The target is an HD-GYP domain-containing protein from Gammaproteobacteria.

Target sequence: MVMAWFVEAKDPYTGGHLWRVSRYANLVARAGGLPDADIARVTLGGFLHDLGKVAIPDAILNKAGKLDDNEFTLIQTHPAAGGRMLAGHPLGHLVAAAVELHHERPDGRGYPYGLTASMIPTDAAIIGVCDAFDAMTSLRAYRKPMPLDKVLNILRAESGRQFSQFWCNHLLALAEEGVLDAIMGHSDNGIPLHTCPHCGPTVLQQSDDKPGDLLACSVCHSEMRLCEEDHQLRVKPTGKKAPVAAWQPKADNLLIKRMIEESITHIPLEQLIRFARG

Starting minibinder sequence: MHLTSSQAMMLGLLLMEEAPEKDLSDEEVEAIIREIYKEQGDEDMLRSFLTLYRLFREEVRRR

Here is the predicted structure of the unmutated complex.
């Protein structure tokens, strides 16, 4: 389970990808009328679906350019690697479909097995559309966020082909109603994203950034100054373009250290146990 | 305790794995889950995690 935390930390662009996919899966499964047990299972599956990426070199995961065939083949191993990491674990049965099969496509062009619509488990079908939605709406190493209208048009065109028609249509409805706006493109509570006036939520603040520091939009590369106004942090354009070093992806070392410490130390768990027993 | 949603999920999973070793009752585990999610304000996620704990218990019993 600690490994899922390391997968989240290895992606310097998207901080909160696993959280966003788990939230999308929860909402989509509920909108599709699944029982509470199935909603809980697919929510966990969304959080753990990329577990096998701990086995993929960072240079490949974070490559800014197009992947070659060998690099793409290596990334395609993460579903099976995730399944092996969960083998024999009690949770393995609950999330195996999401972890191993979330890249299968109803048209049979997916991986690892090339399953068709009737053979793809529900959890994998839900995670597949939620994962793709997040990839298109979030900043990534080799992909800028797309405008929502473009994302929705792609989903409509791929409904019944890349994605389950039933689950894709529920995601589309939620997005059109604005239900996903509070999740889409945003970090988990520990990694704030600021809004570029031209590009949307594309300005990453790291844990060591302070008022007065210069940030950048990752899309248009406009230089931004982090400011404190009315006891809130905001960004303001400076009118300049930022240098390449200012907008290149980098790991948030303070967040990584904090996540590791909280995962290892057990401080909250022992205190919570004593609280429950007192 | 201010936890991100990811931190709450990970702490809850750690609790579920360690509960047998620490001889925690189901009532104790559920009380801790509620305390972890106390300030999250997301009733749907709390309900889902309590349901997940029940599913985990059932899977452990089968083994």

Every structure and binding outcome described here is a computational prediction, not a measurement.

The binder's T4 lies in the loop before helix 1, against target D188 and N189. Is it true, as a colleague thinks, that the T4P design is predicted to bind more poorly than the starting sequence?

No, predicted binding is comparable, and the start remains the parent sequence. Proline touches target G190 instead, and nearby contacts are both gained and lost, which may even out.

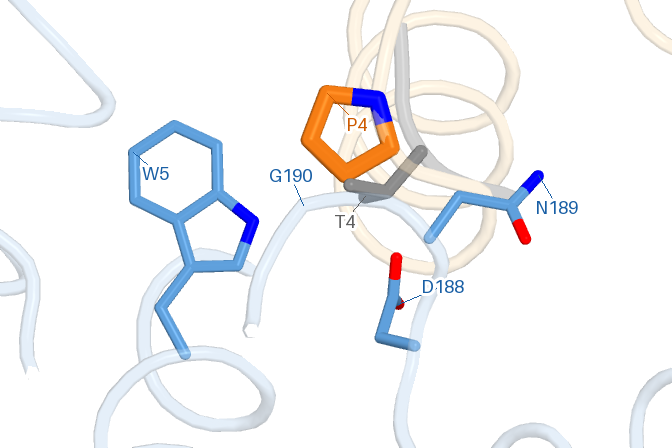
T4P, with the old side chain in gray, the new one in orange, and target W5, D188, N189 and G190 in blue. Here and below, any dashes link polar atoms that lie close in one sampled model; a bond that most other predictions lack is treated as absent in the text.

In helix 3, binder L52 rests on target L44. Is the L52F design predicted to bind more tightly than the parent sequence?

Yes, far more tightly in the model, and L52F is carried forward. The ring keeps target L44 and also reaches A40, R41, L91, L94 and V95. It probably fills a largely hydrophobic pocket that leucine leaves partly empty.

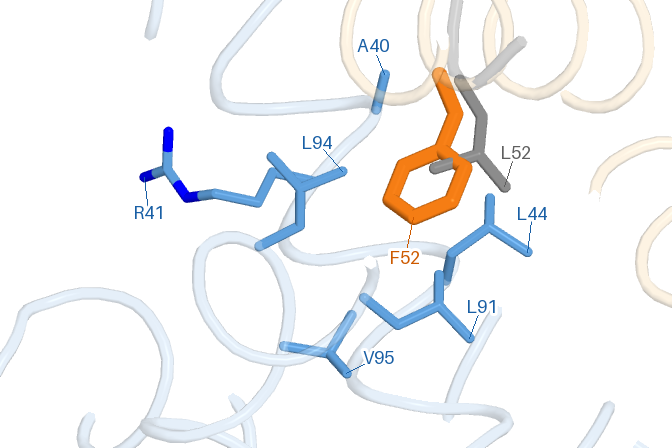
L52F among target A40, R41, L44, L91, L94 and V95.

Binder S5, at the start of helix 1, touches target W19 and makes a backbone hydrogen bond to target D188. Is S5P likely to hurt the interaction?

No, it is predicted to help, and it joins the parent sequence. Proline stays against W19 but, having no backbone NH, gives up the hydrogen bond. The contacts do not explain the gain; proline suits the first turn of a helix and may steady this segment.

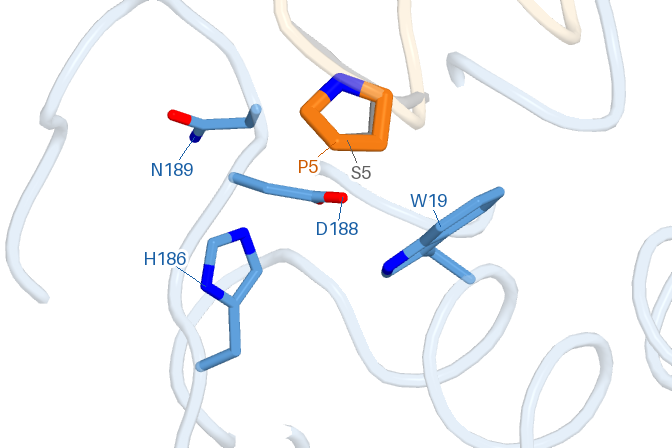
S5P near target W19, H186, D188 and N189.

Binder F56, in helix 3, lies against target P90 and L91. Does F56Y leave predicted binding unchanged?

Yes, essentially unchanged, so the parent sequence keeps F56. Tyrosine meets the same target residues, suggesting that the ring does the work and that there is room for a hydroxyl.

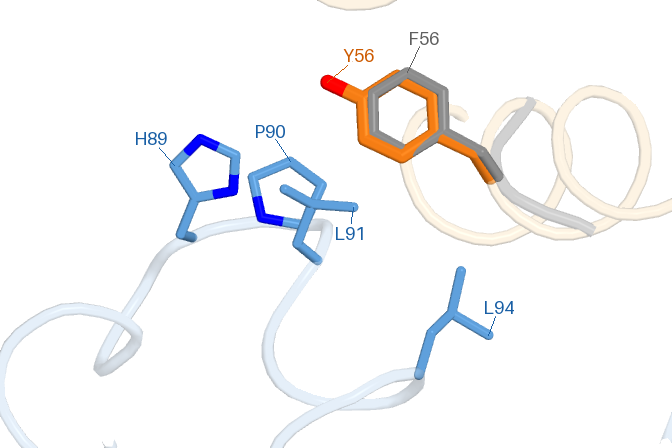
F56Y beside target H89, P90, L91 and L94.

Binder F52 sits among target A40, R41, L44, L91, L94 and V95. Good or bad for predicted binding: F52Y?

Very bad, and F52 stays. Tyrosine touches all the same residues, so its contacts alone do not account for the drop. A likely cause is the cost of burying a polar hydroxyl among nonpolar groups with no hydrogen-bond partner.

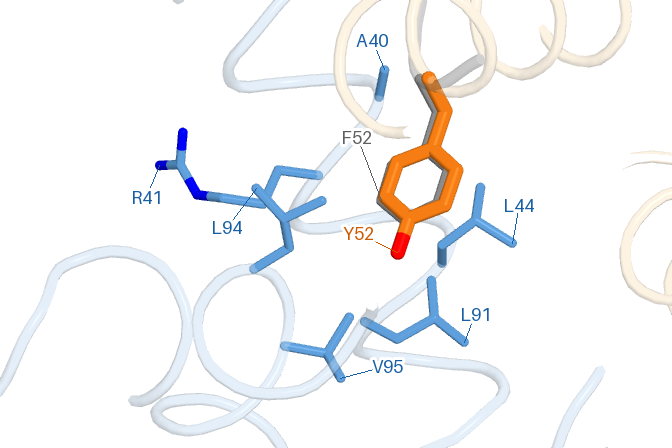
F52Y with target A40, R41, L44, L91, L94 and V95.

The ring of binder F56 covers target P90 and L91. A colleague expects the F56I design to bind more poorly than the parent sequence. Does the prediction agree?

Yes, modelled binding is far poorer, and the change is dropped. Isoleucine retains L91 but loses P90. Since tyrosine is tolerated, this site seems to need the reach and flat face of an aromatic ring, which stacks well on proline.

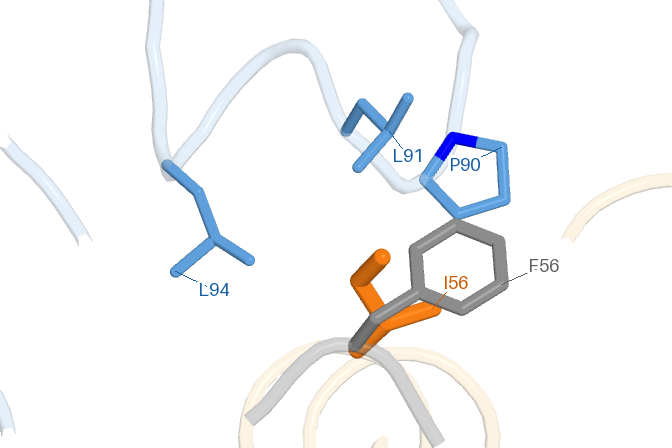
F56I beside target P90, L91 and L94.

F52V replaces the binder ring that spans the target pocket from A40 and L44 across to L91, L94 and V95. Is this design predicted to bind more tightly than the parent sequence?

No; computed binding is weaker, and F52 is retained. Valine reaches only target A40 and L44, and binder M9 and L13 also lose touch with L44. Hydrophobic character is apparently not enough without the size to bridge the pocket.

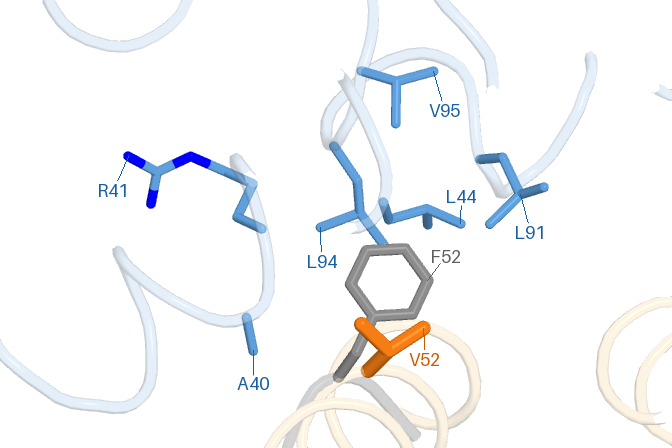
F52V among target A40, R41, L44, L91, L94 and V95.

In helix 2, binder I32 nestles against target L272, I273 and A276. Could you say whether I32M is likely to hurt the interaction?

The predicted interaction stays about the same, and the parent sequence keeps I32. Methionine meets the same residues, so this patch appears to accept either a branched or a flexible nonpolar side chain.

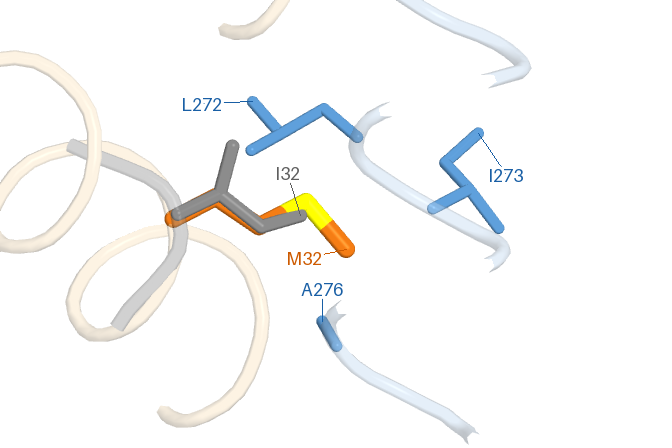
I32M against target L272, I273 and A276.

Binder D44, in helix 3, lies against target R30 and forms a salt bridge with it. Does D44W leave predicted binding unchanged?

No, predicted binding goes down, so D44 stays. Tryptophan still touches R30 but cannot pair with its positive charge. The added bulk is probably a poor substitute for the salt bridge.

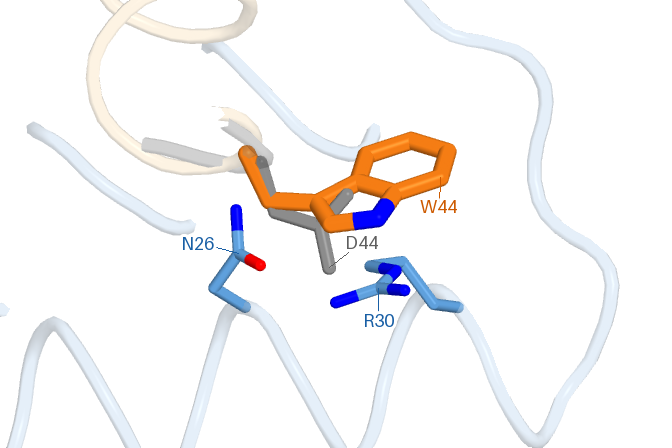
D44W near target N26 and R30.

In the current parent sequence, the binder's own M1 sits in the terminal loop and touches target L272. Good or bad for predicted binding: M1L?

Neither, and the change is not kept. Leucine contacts target I267 instead. Chain ends are often mobile, which may be why trading one nonpolar contact for another matters little.

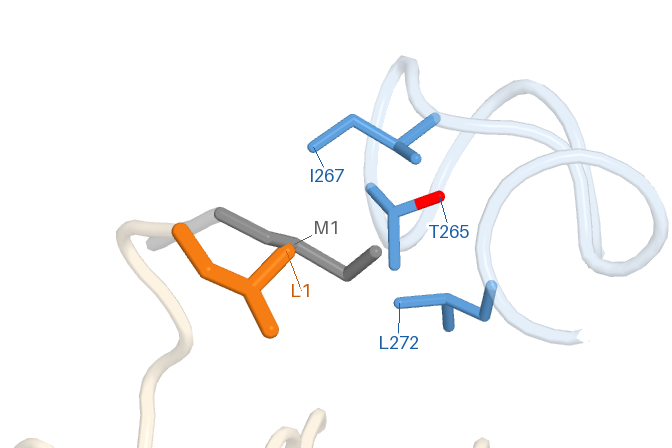
Binder M1L near target T265, I267 and L272.

Binder D23, in the loop between helices 1 and 2, has a backbone hydrogen bond with target R277. Is it true, as a colleague suspects, that the D23G design is predicted to bind more poorly than the parent sequence?

No, it is predicted to bind more strongly, and it becomes the parent sequence. Glycine only grazes R277, while elsewhere binder P5 picks up target H186 and binder L11 leaves target L272. These contacts offer no clear explanation. Glycine can adopt backbone angles that other residues find costly, so it may relax the turn.

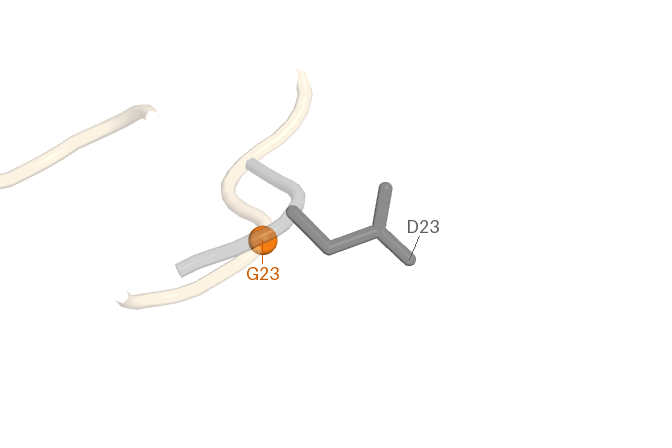
D23G, with no target residue close enough to be drawn.

Binder Q7, in helix 1, now touches target G190 and I264. Is the Q7E design predicted to bind the target more tightly than the parent sequence?

No; modelled binding is weaker, and Q7 remains. Glutamate loses those contacts and merely brushes target W5. The side chains are similar in shape, so the new charge is the likely cause, perhaps because it prefers water to this surface.

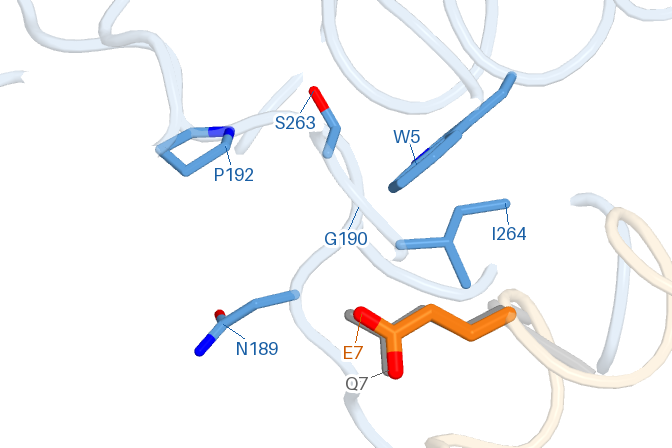
Q7E with nearby target residues, including W5, G190 and I264.

Binder P5 rests against target W19 and H186. Is P5L likely to hurt the interaction?

Yes, it is predicted to hurt it badly, and P5 is kept. Leucine holds on to W19 and restores the backbone hydrogen bond to target D188, but loses H186. Serine and leucine both make that bond and both fare worse than proline, suggesting that proline's compact, constrained shape is worth more here.

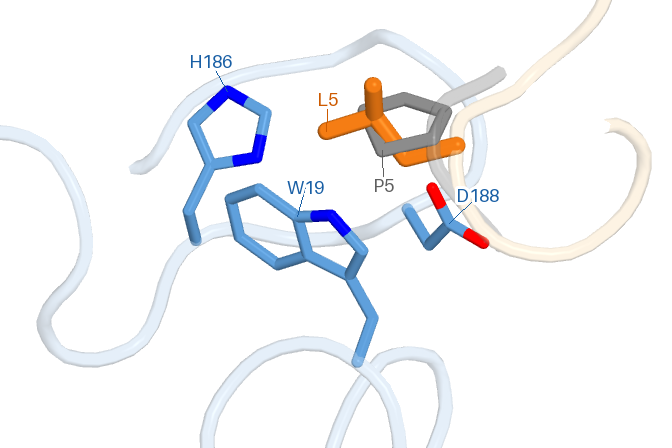
P5L near target W19, H186 and D188.

Late in helix 3, binder E59 lies against target H93 and L94. Does E59K leave predicted binding unchanged?

No, predicted binding falls sharply, so E59 stays. Lysine touches the same residues, but binder R63 loses its hydrogen bond to the backbone of target G88, and binder Q7 loses target G190. Glutamate may hold R63 in position from one helical turn away, whereas lysine would repel it.

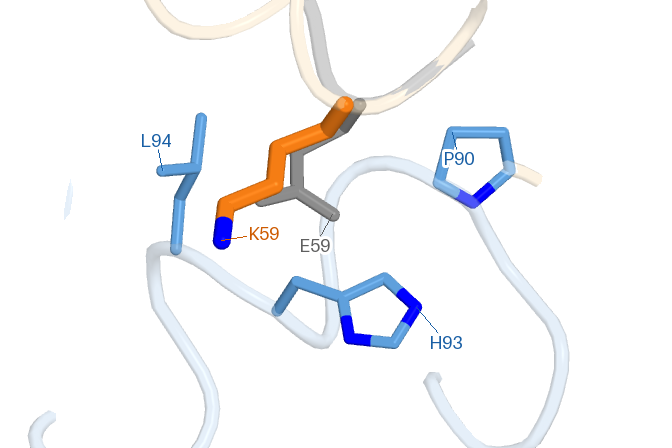
E59K beside target P90, H93 and L94.

Binder D42, in the loop before helix 3, forms a salt bridge with target R23. Good or bad for predicted binding: D42W?

Very bad, and the parent sequence keeps D42. Tryptophan gives up the salt bridge and settles against target W19. Binder M9 and M45 also gain contact with W19, while binder P5 trades target H186 for D188. The extra packing apparently cannot repay the lost charge pair.

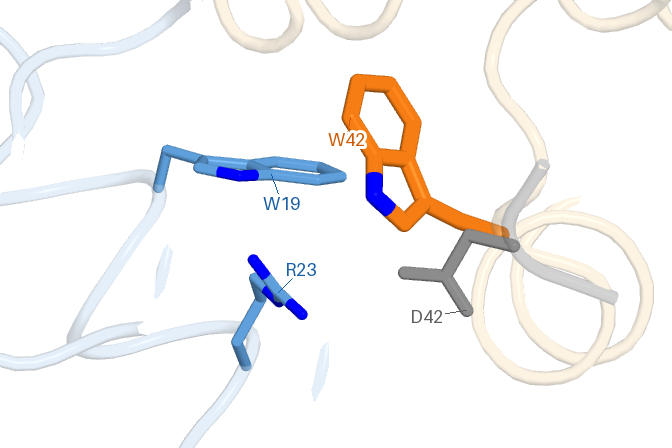
D42W near target W19 and R23.

The best design overall carries S5P, D23G and L52F. It is predicted to bind far better than the start, with a confidently modelled interface.

Final sequence: MHLTPSQAMMLGLLLMEEAPEKGLSDEEVEAIIREIYKEQGDEDMLRSFLTFYRLFREEVRRR

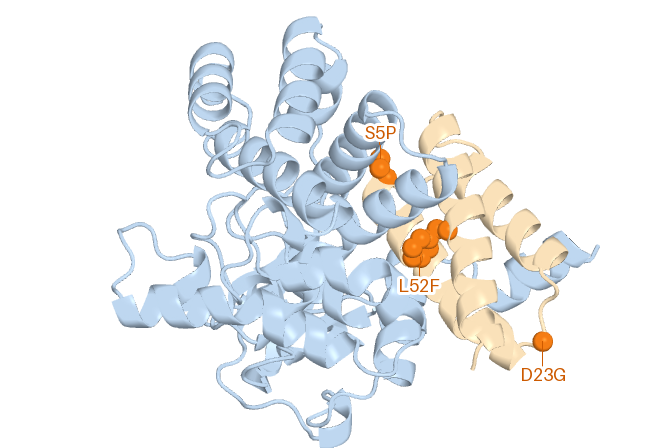
The final complex, with the target in pale blue, the binder in pale orange, and the changes S5P, D23G and L52F as orange spheres.

The predictions favor a binder that presents aromatic rings from helix 3. Position 52 does best with phenylalanine in the pocket around target L44, L91, L94 and V95, where smaller side chains and tyrosine fall short. Position 56 accepts phenylalanine or tyrosine against target P90 and L91, but not isoleucine. In helix 2, either isoleucine or methionine at position 32 suits the nonpolar patch at target L272, I273 and A276.

Around these contacts, the predictions favor acidic binder residues at 42 and 44, facing target R23 and R30, along with glutamate at 59 and neutral glutamine at 7. They also prefer proline at binder position 5 and glycine at 23, probably for backbone shape. The changes to avoid are those that swap a salt bridge for bulk, reverse the charge at 59, put a negative charge at 7, or give up the proline that starts helix 1.